# Mutating a minibinder against a Terrabacteria group globin

Target globin: MEQTLYDQVGGEPFFEKLVAAFYVAIEQDELLRPMYPEDLEDSKRTMVLFLSQYWGGPTTYMQERGHPRLRMRHAPFRITKMARDHWMIAMSSALESVRSELTVDQFEEMTAYFEMAAHQMRNV

Starting binder: GEPMNAKDRKVYENFIAMNERMLAVATDREDRRAARSDIRMLKRAIRRGRLVNIRHLFAPAFLPYD

The two are predicted to dock like this:
């Protein structure tokens, strides 16, 4: 009877919708857009898979890409305060676009996750 | 690190569960070792009530793959 947040919000289609909205905002942001590759489809898919896995969906991300600790051990990740702030604006916009699909508790849990993500990603 | 609040703890608990699910299906020795290592680190952080660096667990989803 226990449901994961992934199942509660409608599974992969929900995360596809959220990520699509996020990347619409990324495409329009002059500071963020250059940080991403010309073709965004792999980036979108990666994010869908990772968020799905995080909230209790399939482990497809790990099966295709390996464990994040191994994949990220040599990758430099630096974002400025400004990039982090722009990123949070983009993510907040995406969350608002799907807010009617979320309970208050689900919205708060997802917000806390993305706030911690932004905090962890900032180097300055 | 910074003190851990209840929302932070939930995020860390979700990452533990994620890594446990990964460990249950992983066949690659290095993937299993990485999952076990992250579980230990996250559990220790929760016990101590302090945030630690878990950037590698967020970065793959949010920055472009290179």
């Amino acid at each position: 009877m226990e449901q994961t947040l992934y199942d509660q919000v409608g599974g992969e289609p929900f995360f596809e919708k959220l990520v699509a909205a996020f990347y619409v905002a990324i495409e329009q942001d002059e500071l963020l857009r250059p940080m991403y590759p010309e073709d965004l489809e792999d980036s979108k898919r990666t994010m869908v898979l990772f968020l799905s896995q995080y909230w209790g969906g399939p482990t497809t991300y790990m099966q295709e890409r390996g464990h994040p600790r191994l994949r990220m051990r040599h990758a430099p990740f630096r974002i400025t305060k400004m990039a982090r702030d722009h990123w949070m604006i983009a993510m907040s916009s995406a969350l608002e676009s799907v807010r009617s699909e979320l309970t208050v508790d689900q919205f708060e849990e997802m917000t806390a996750y993305f706030e911690m993500a932004a905090h962890q990603m900032r180097n300055v | 690190g910074e003190p851990m609040n209840a929302k932070d703890r939930k995020v860390y608990e979700n990452f533990i569960a994620m890594n446990e699910r990964m460990l249950a299906v992983a066949t690659d020795r290095e993937d299993r070792r990485a999952a076990r290592s992250d579980i230990r680190m996250l559990k220790r952080a929760i016990r101590r009530g302090r945030l630690v660096n878990i950037r590698h667990l967020f970065a793959p989803a949010f920055l472009p793959y290179d």

All structures here are computer models, and every binding effect is predicted from them rather than measured.

## Glutamine in place of Lys7, valine in place of Ala34, arginine in place of Phe58

Problem: Does the binder tolerate these mutations without losing predicted affinity?

Solution: Yes, predicted affinity is about unchanged. Gln7 in helix 1 and Val34 in helix 2 keep their predecessors' contacts. In helix 3, Arg58 gives up packing on target Tyr113, Met116 and Ala117 but hydrogen-bonds to the backbone of target Gln120 and Met121, perhaps an even trade. The starting binder remains the parent sequence.

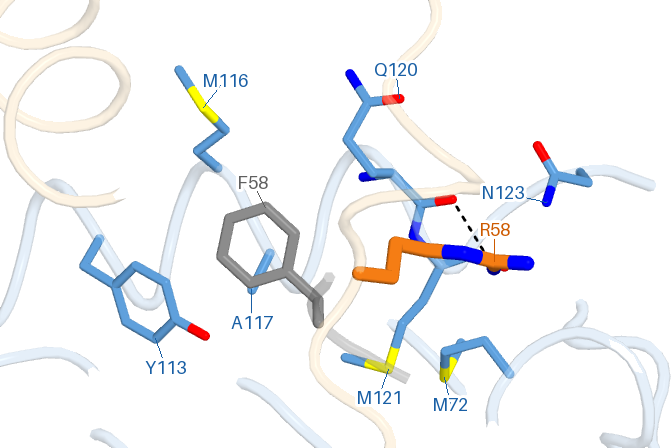
Arginine (orange) in place of Phe58 (gray), with target residues in blue, including Tyr113, Gln120 and Met121. Here and below, any dashes link polar atoms that lie close in one sampled model; the text follows the consensus of the predictions, so the two can differ.

## Methionine in place of Ala35, histidine in place of Tyr65

Problem: Do these mutations make the binder less sticky in the model?

Solution: No, it is predicted to be stickier, and this becomes the parent sequence. In helix 2, alanine only grazes target His67, whereas the longer methionine packs against it and target Met62. In the binder's tail, His65 loses tyrosine's contact with target Arg71 and merely brushes target Met35 and Pro37. The added packing may help, but neither mutation is tested alone.

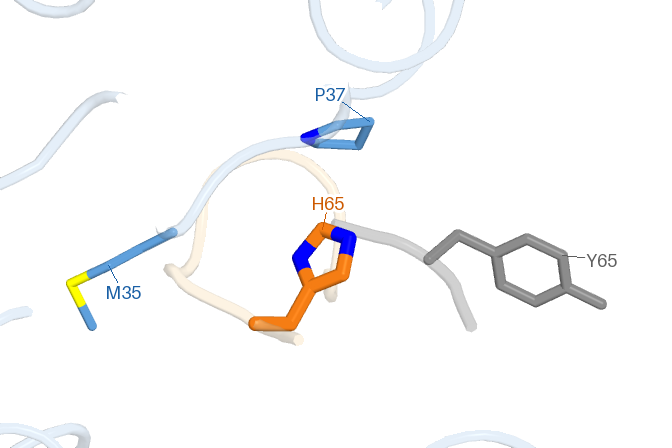
Histidine in place of Tyr65 near target Met35 and Pro37, with the old binder laid onto the new pose.

## Isoleucine in place of both Val11 and Asn14, tryptophan in place of Asp38

Problem: What is the predicted consequence for binding?

Solution: Decline. In helix 1, Ile11 keeps valine's contacts, but Ile14 cannot make asparagine's hydrogen bond to target Glu109. In helix 2, Trp38 finds no stable partner, whereas aspartate hydrogen-bonds to target His67 and forms a salt bridge with target Arg69. Losing these polar pairings is a likely cost. The parent sequence stays.

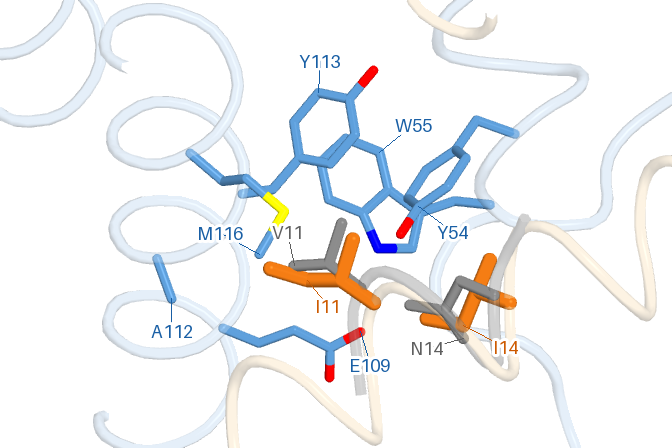
Isoleucine in place of Val11 and Asn14, near target Tyr54, Glu109 and Tyr113.

## Methionine in place of Tyr12, lysine in place of Phe15, isoleucine in place of Phe62

Problem: Is predicted affinity preserved with these mutations?

Solution: No, it falls sharply, and the parent sequence stays. In helix 1, Met12 largely loses hold of target Met116. Lys15 hydrogen-bonds to target Tyr113 but puts a charge among aromatic rings. In helix 3, Ile62 keeps target Trp87 and Ala117 and gains Met121, but loses Met47 and Tyr113. Any of these aromatic replacements could contribute.

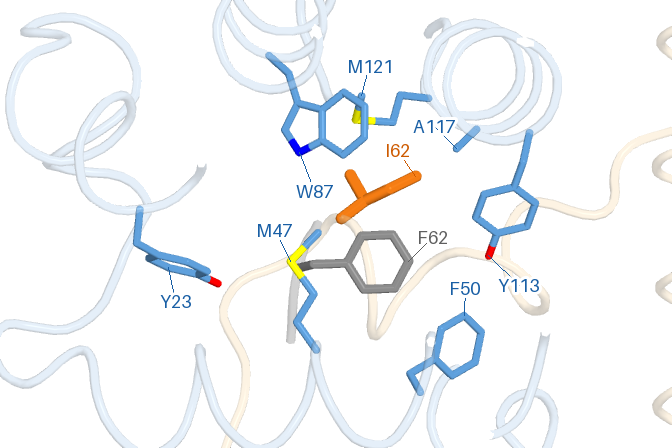
Isoleucine in place of Phe62, among target Met47, Trp87, Tyr113 and Met121.

## Methionine in place of Asn14, valine in place of Arg55

Problem: Is this design predicted to be less sticky?

Solution: Yes, less sticky, so the parent sequence stays. Met14 adds packing on target Trp55 but forfeits the hydrogen bond to target Glu109. In helix 3, the short Val55 still touches target Gln120 but loses arginine's packing and hydrogen bond with target Phe77. New nonpolar contacts apparently fail to compensate.

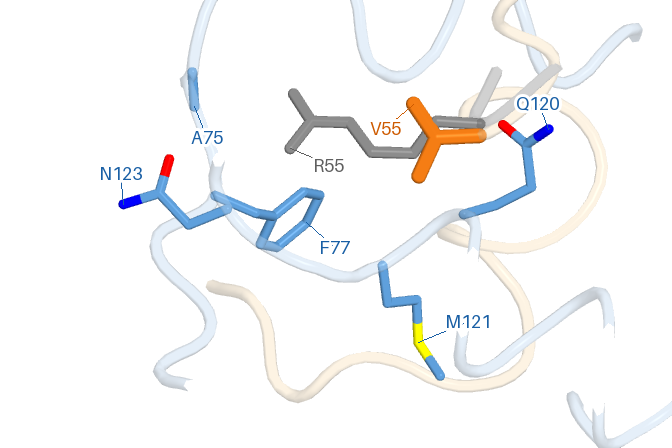
Valine in place of Arg55, near target Phe77, Gln120 and Met121.

## Glutamine in place of Met18, tyrosine in place of Leu57

Problem: Which word describes the modelled effect on binding?

Solution: Decline. In helix 1, Gln18 trades packing on target Tyr54 for a hydrogen bond to its backbone. In helix 3, Tyr57 packs on target His67 and Pro68, where leucine does little. Binder Val11 also loses target Ala112 and Tyr113, so looser helix 1 packing may outweigh the gains. The parent sequence stays.

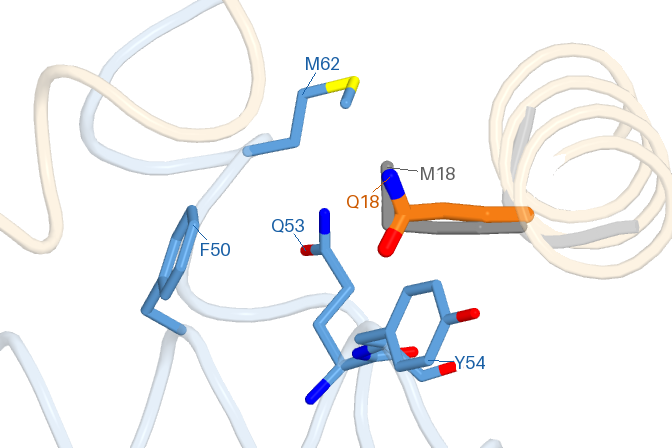
Glutamine in place of Met18, near target Phe50, Gln53 and Tyr54.

## Glutamine in place of Ala26, leucine in place of both Glu30 and Ala59

Problem: Are these mutations tolerated without loss of computed affinity?

Solution: No, predicted affinity drops, and the parent sequence stays. Leu59 in helix 3 gains packing on target Met72 and Met121, while position 30 in helix 2 remains marginal. Loop residue 26 loosens its contact with target Met62, and binder Met35 loses that contact altogether, which may explain the drop.

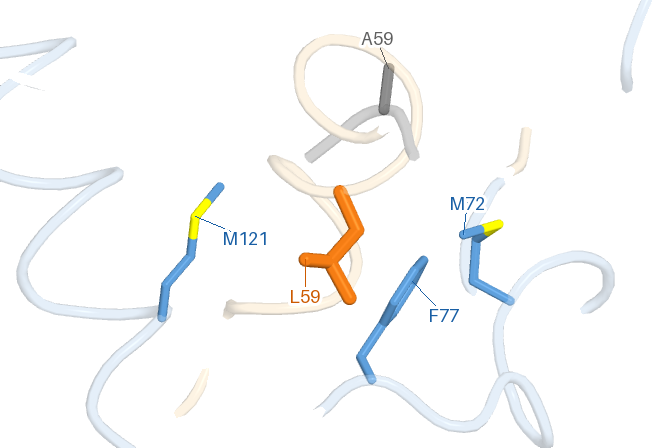
Leucine in place of Ala59 near target Met72, Phe77 and Met121, with the old binder laid onto the new pose.

## Arginine in place of Lys10, aspartate in place of Arg55, leucine in place of Phe58

Problem: Does the modelled binder become less sticky?

Solution: Yes, it is predicted to be far less sticky. Arg10 in helix 1 adds a salt bridge to target Glu109, and Leu58 keeps phenylalanine's partners. Asp55, however, loses target Phe77 and scarcely reaches target Gln120. As with valine, shortening this side chain is the leading suspect. The parent sequence stays.

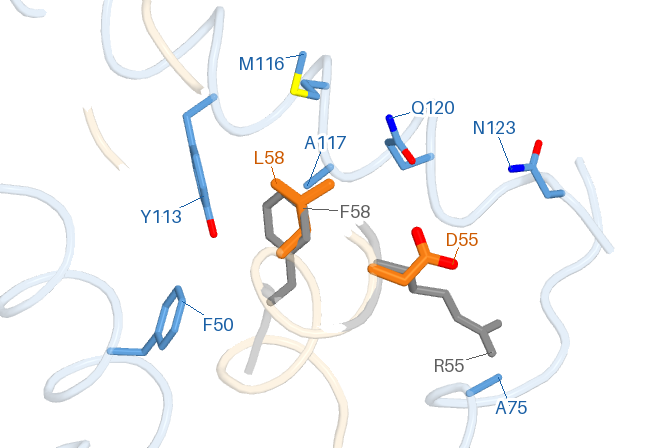
Leucine in place of Phe58 and aspartate in place of Arg55, near target Tyr113, Met116 and Gln120.

## Glutamate in place of both Asp31 and Ser37

Problem: What effect on binding is predicted?

Solution: None, or nearly so. In helix 2, position 31 shifts from target His67 to Leu70, and Glu37 forms a salt bridge with target Arg69, which serine hardly reaches. Binder Asp38 already pairs with that arginine, so another acid may add little. The parent sequence stays.

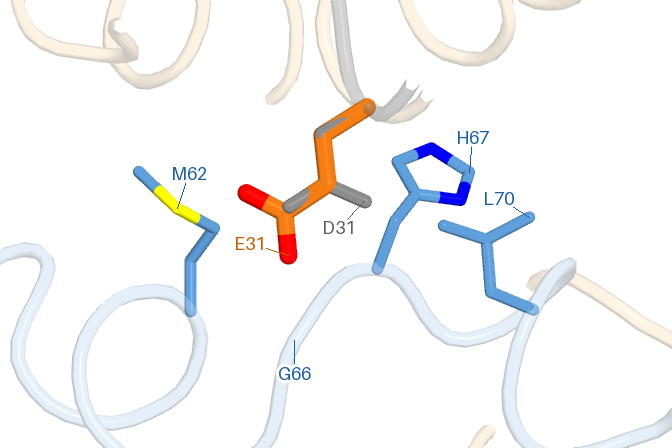
Glutamate in place of Asp31, near target His67 and Leu70.

## Serine in place of Met35, lysine in place of His65

Problem: Does predicted affinity survive these mutations?

Solution: Yes, it is about unchanged, and the parent sequence stays. Ser35 exchanges packing on target Met62 and His67 for a hydrogen bond to that histidine, while binder Met22 gains target His67 and Pro68. Lys65 is as peripheral as histidine. Position 35 evidently need not be large.

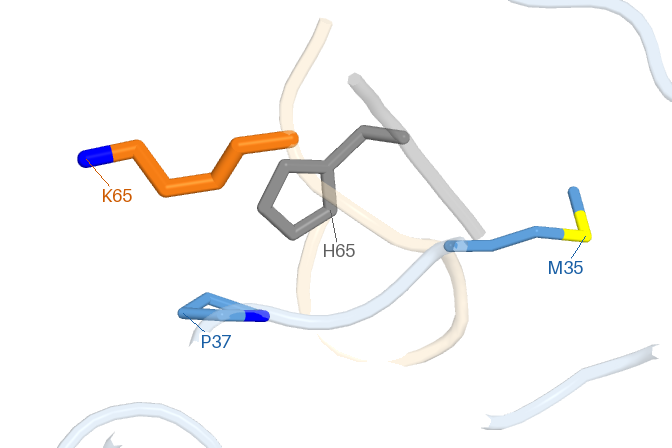
Lysine in place of His65, near target Met35 and Pro37.

## Alanine in place of Val25, glutamate in place of Met35, tryptophan in place of Phe58

Problem: Is the binder expected to lose stickiness?

Solution: Yes, the predicted loss is large. Ala25 in helix 1 drops valine's faint contacts. Glu35 hydrogen-bonds to target His67 but loses target Met62. Trp58 keeps phenylalanine's partners and hydrogen-bonds to target Tyr113. Its bulk may disturb neighbours, since binder Ile54 loses packing on target Gln120, but the contacts do not explain so large a fall. The parent sequence stays.

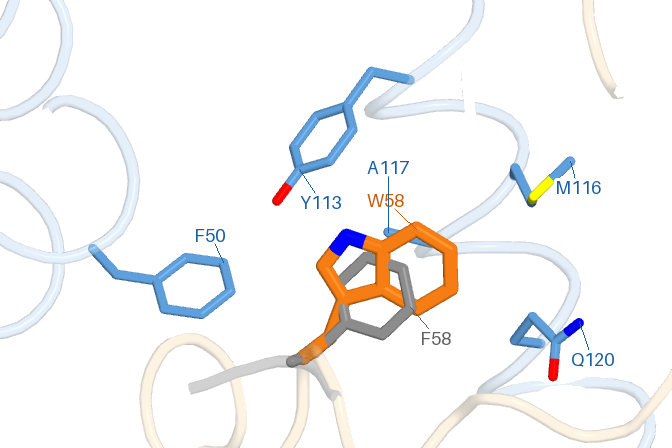
Tryptophan in place of Phe58, near target Tyr113, Met116 and Gln120.

## Isoleucine in place of Val11, alanine in place of Met22, valine in place of Ala61

Problem: What verdict sums up the computed change in binding?

Solution: Improvement, making this the parent sequence. In helix 1, Ile11 keeps valine's partners, and Ala22 retains target Met62 while releasing Gln53. In helix 3, Ala61 only grazes target Met47, whereas valine packs on target Phe50, Trp87 and Tyr113. Filling this aromatic pocket plausibly helps, though valine is not tested alone.

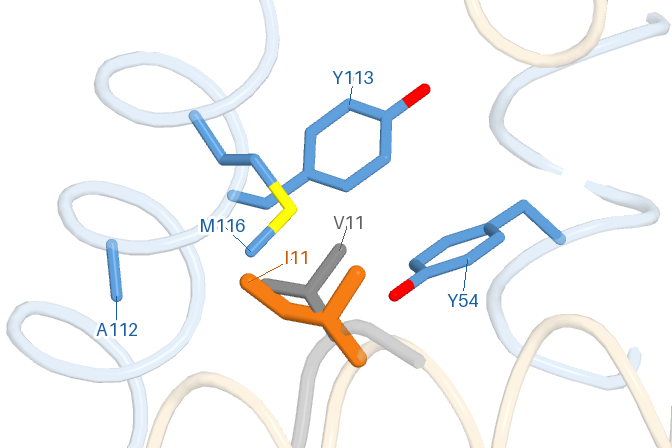
Isoleucine in place of Val11, near target Tyr54, Ala112, Tyr113 and Met116.

## Arginine in place of Lys10, leucine in place of Met18, valine in place of Pro64

Problem: Can the binder take these mutations without losing modelled affinity?

Solution: No, predicted affinity falls, although Arg10 again forms a salt bridge with target Glu109. Branched Leu18 loses methionine's contacts with target Phe50 and Tyr54. In the tail, Val64 moves to target Phe77, abandoning proline's contacts with target Tyr36, Pro37 and Ser43. Either loss could be responsible. The parent sequence stays.

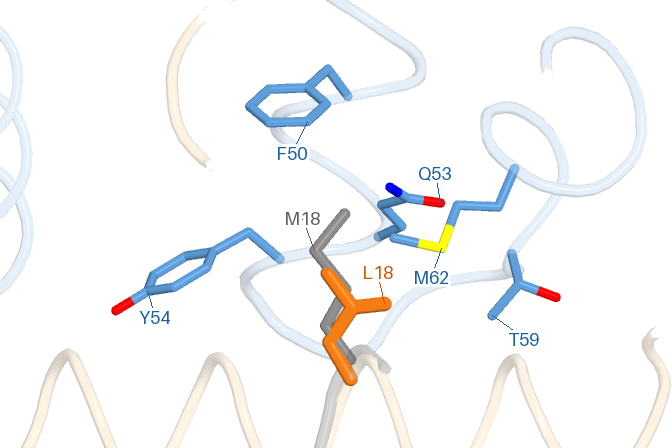
Leucine in place of Met18, near target Phe50, Tyr54 and Met62.

## Tyrosine in place of Phe62, glycine in place of Asp66

Problem: Do these mutations leave the modelled binder less sticky?

Solution: No, it is predicted to be about equally sticky. Tyr62 keeps target Met121 but loses Trp87 and Ala117. At the binder's tip, Gly66 replaces a salt bridge to target Arg71 with a backbone hydrogen bond. The contacts do not explain why these losses cost so little. The parent sequence stays.

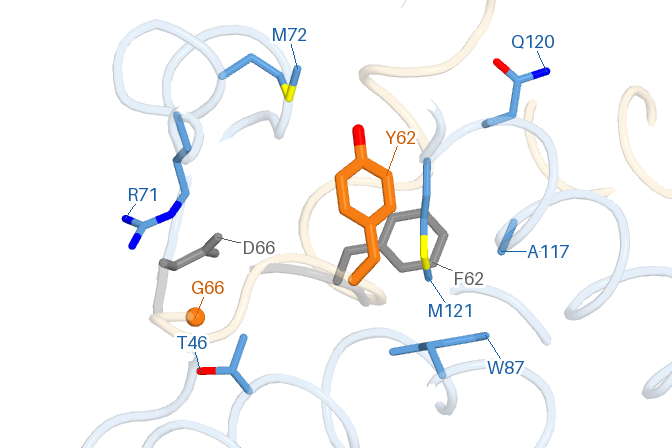
Tyrosine in place of Phe62 and glycine in place of Asp66, near target Arg71, Trp87 and Met121.

## Asparagine in place of Asp31, serine in place of Asn53, phenylalanine in place of Asp66

Problem: How is binding predicted to respond?

Solution: Improvement, and this becomes the parent sequence. Asn31 keeps aspartate's contacts, and loop position 53 remains marginal. Phe66 gives up the salt bridge to target Arg71, hydrogen-bonds to it through the backbone, and packs on target Ala75 and Phe77. Covering that nonpolar patch is the likeliest benefit.

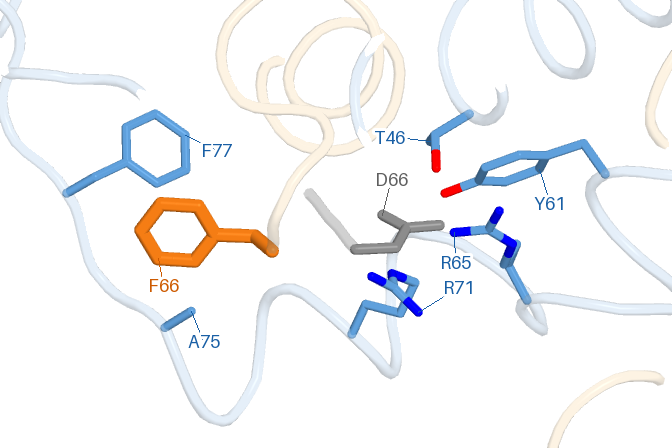
Phenylalanine in place of Asp66, near target Arg71, Ala75 and Phe77.

## Aspartate in place of Asn31, tyrosine in place of His65

Problem: Are these reversions tolerated without loss of predicted affinity?

Solution: Yes, predicted affinity barely moves. Asp31 meets target Gly66 and His67 just as asparagine does. Tyr65 keeps target Pro37, loses Tyr36 and gains a backbone hydrogen bond with target Arg65. Both positions seem permissive, and the parent sequence stays.

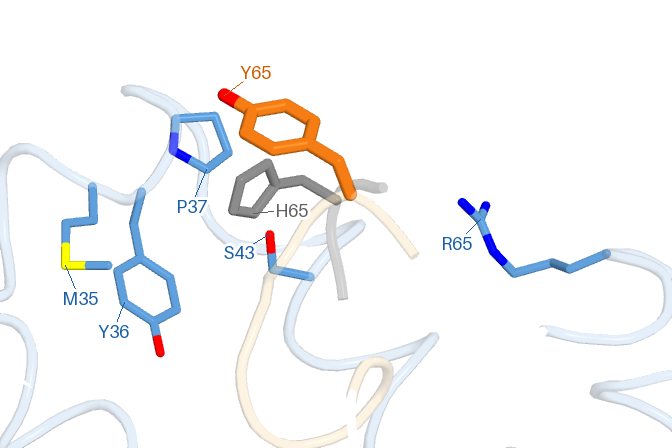
Tyrosine in place of His65, near target Tyr36, Pro37 and Arg65.

## Lysine in place of Arg21, isoleucine in place of Leu57, glutamate in place of Pro60

Problem: Does this design become less sticky in the prediction?

Solution: Yes, much less sticky, so the parent sequence stays. Lys21 in helix 1 keeps arginine's partners, and Ile57 firms up a faint contact with target Phe50. In helix 3, Glu60 forms salt bridges with target Arg65 and Arg71 but abandons proline's packing on target Phe50, Tyr61 and Pro68. Exposed charge pairs may poorly replace a rigid, snug ring.

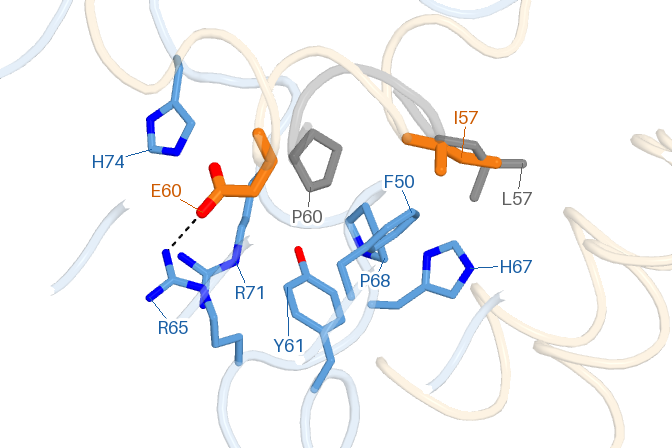
Glutamate in place of Pro60 and isoleucine in place of Leu57, near target Phe50, Tyr61, Arg65 and Arg71.

## What this globin wants from a binder

The best design is predicted to bind far better than the start, with a confidently modelled interface. It carries Ile11, Ala22, Asn31, Met35, Ser53, Val61, His65 and Phe66.

Final binder: GEPMNAKDRKIYENFIAMNERALAVATDRENRRAMRSDIRMLKRAIRRGRLVSIRHLFAPVFLPHF

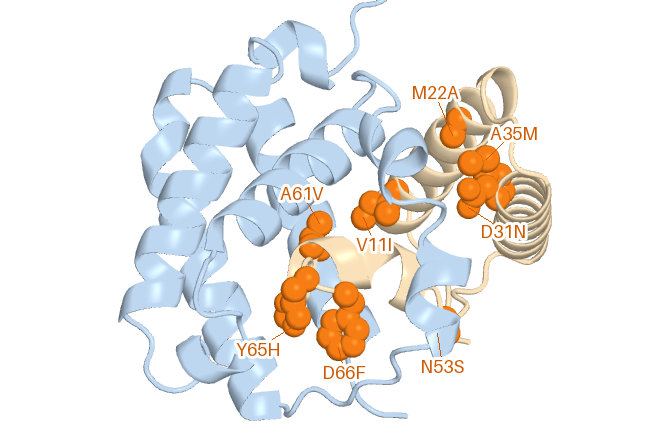
The final complex, with the target pale blue, the binder pale orange and side chains that differ from the start as orange spheres.

Because mutations come in groups, individual preferences are inferences. The predictions favor nonpolar packing from binder Ile11, Phe15 and Met18 around target Phe50, Tyr54 and Tyr113. In helix 3 they favor Phe58 against target Met116, compact Pro60 and Val61 against target Phe50, and an aromatic ring at 62. The tail seems best with Pro64 and with phenylalanine at 66 against target Phe77.

They also favor keeping certain polar side chains: Asn14 for target Glu109, Asp38 for target His67 and Arg69, and the long Arg55 for target Phe77. Binder positions 31 and 65 allow variety, and 35 accepts methionine or serine.

The predictions discourage shortening Arg55, replacing Met18, making 14 or 38 hydrophobic, and putting charges at 15 or 60. Arginine at 58 appears tolerated, whereas leucine and tryptophan occur in designs with large predicted losses. Above all, they argue against sacrificing close packing for an extra salt bridge.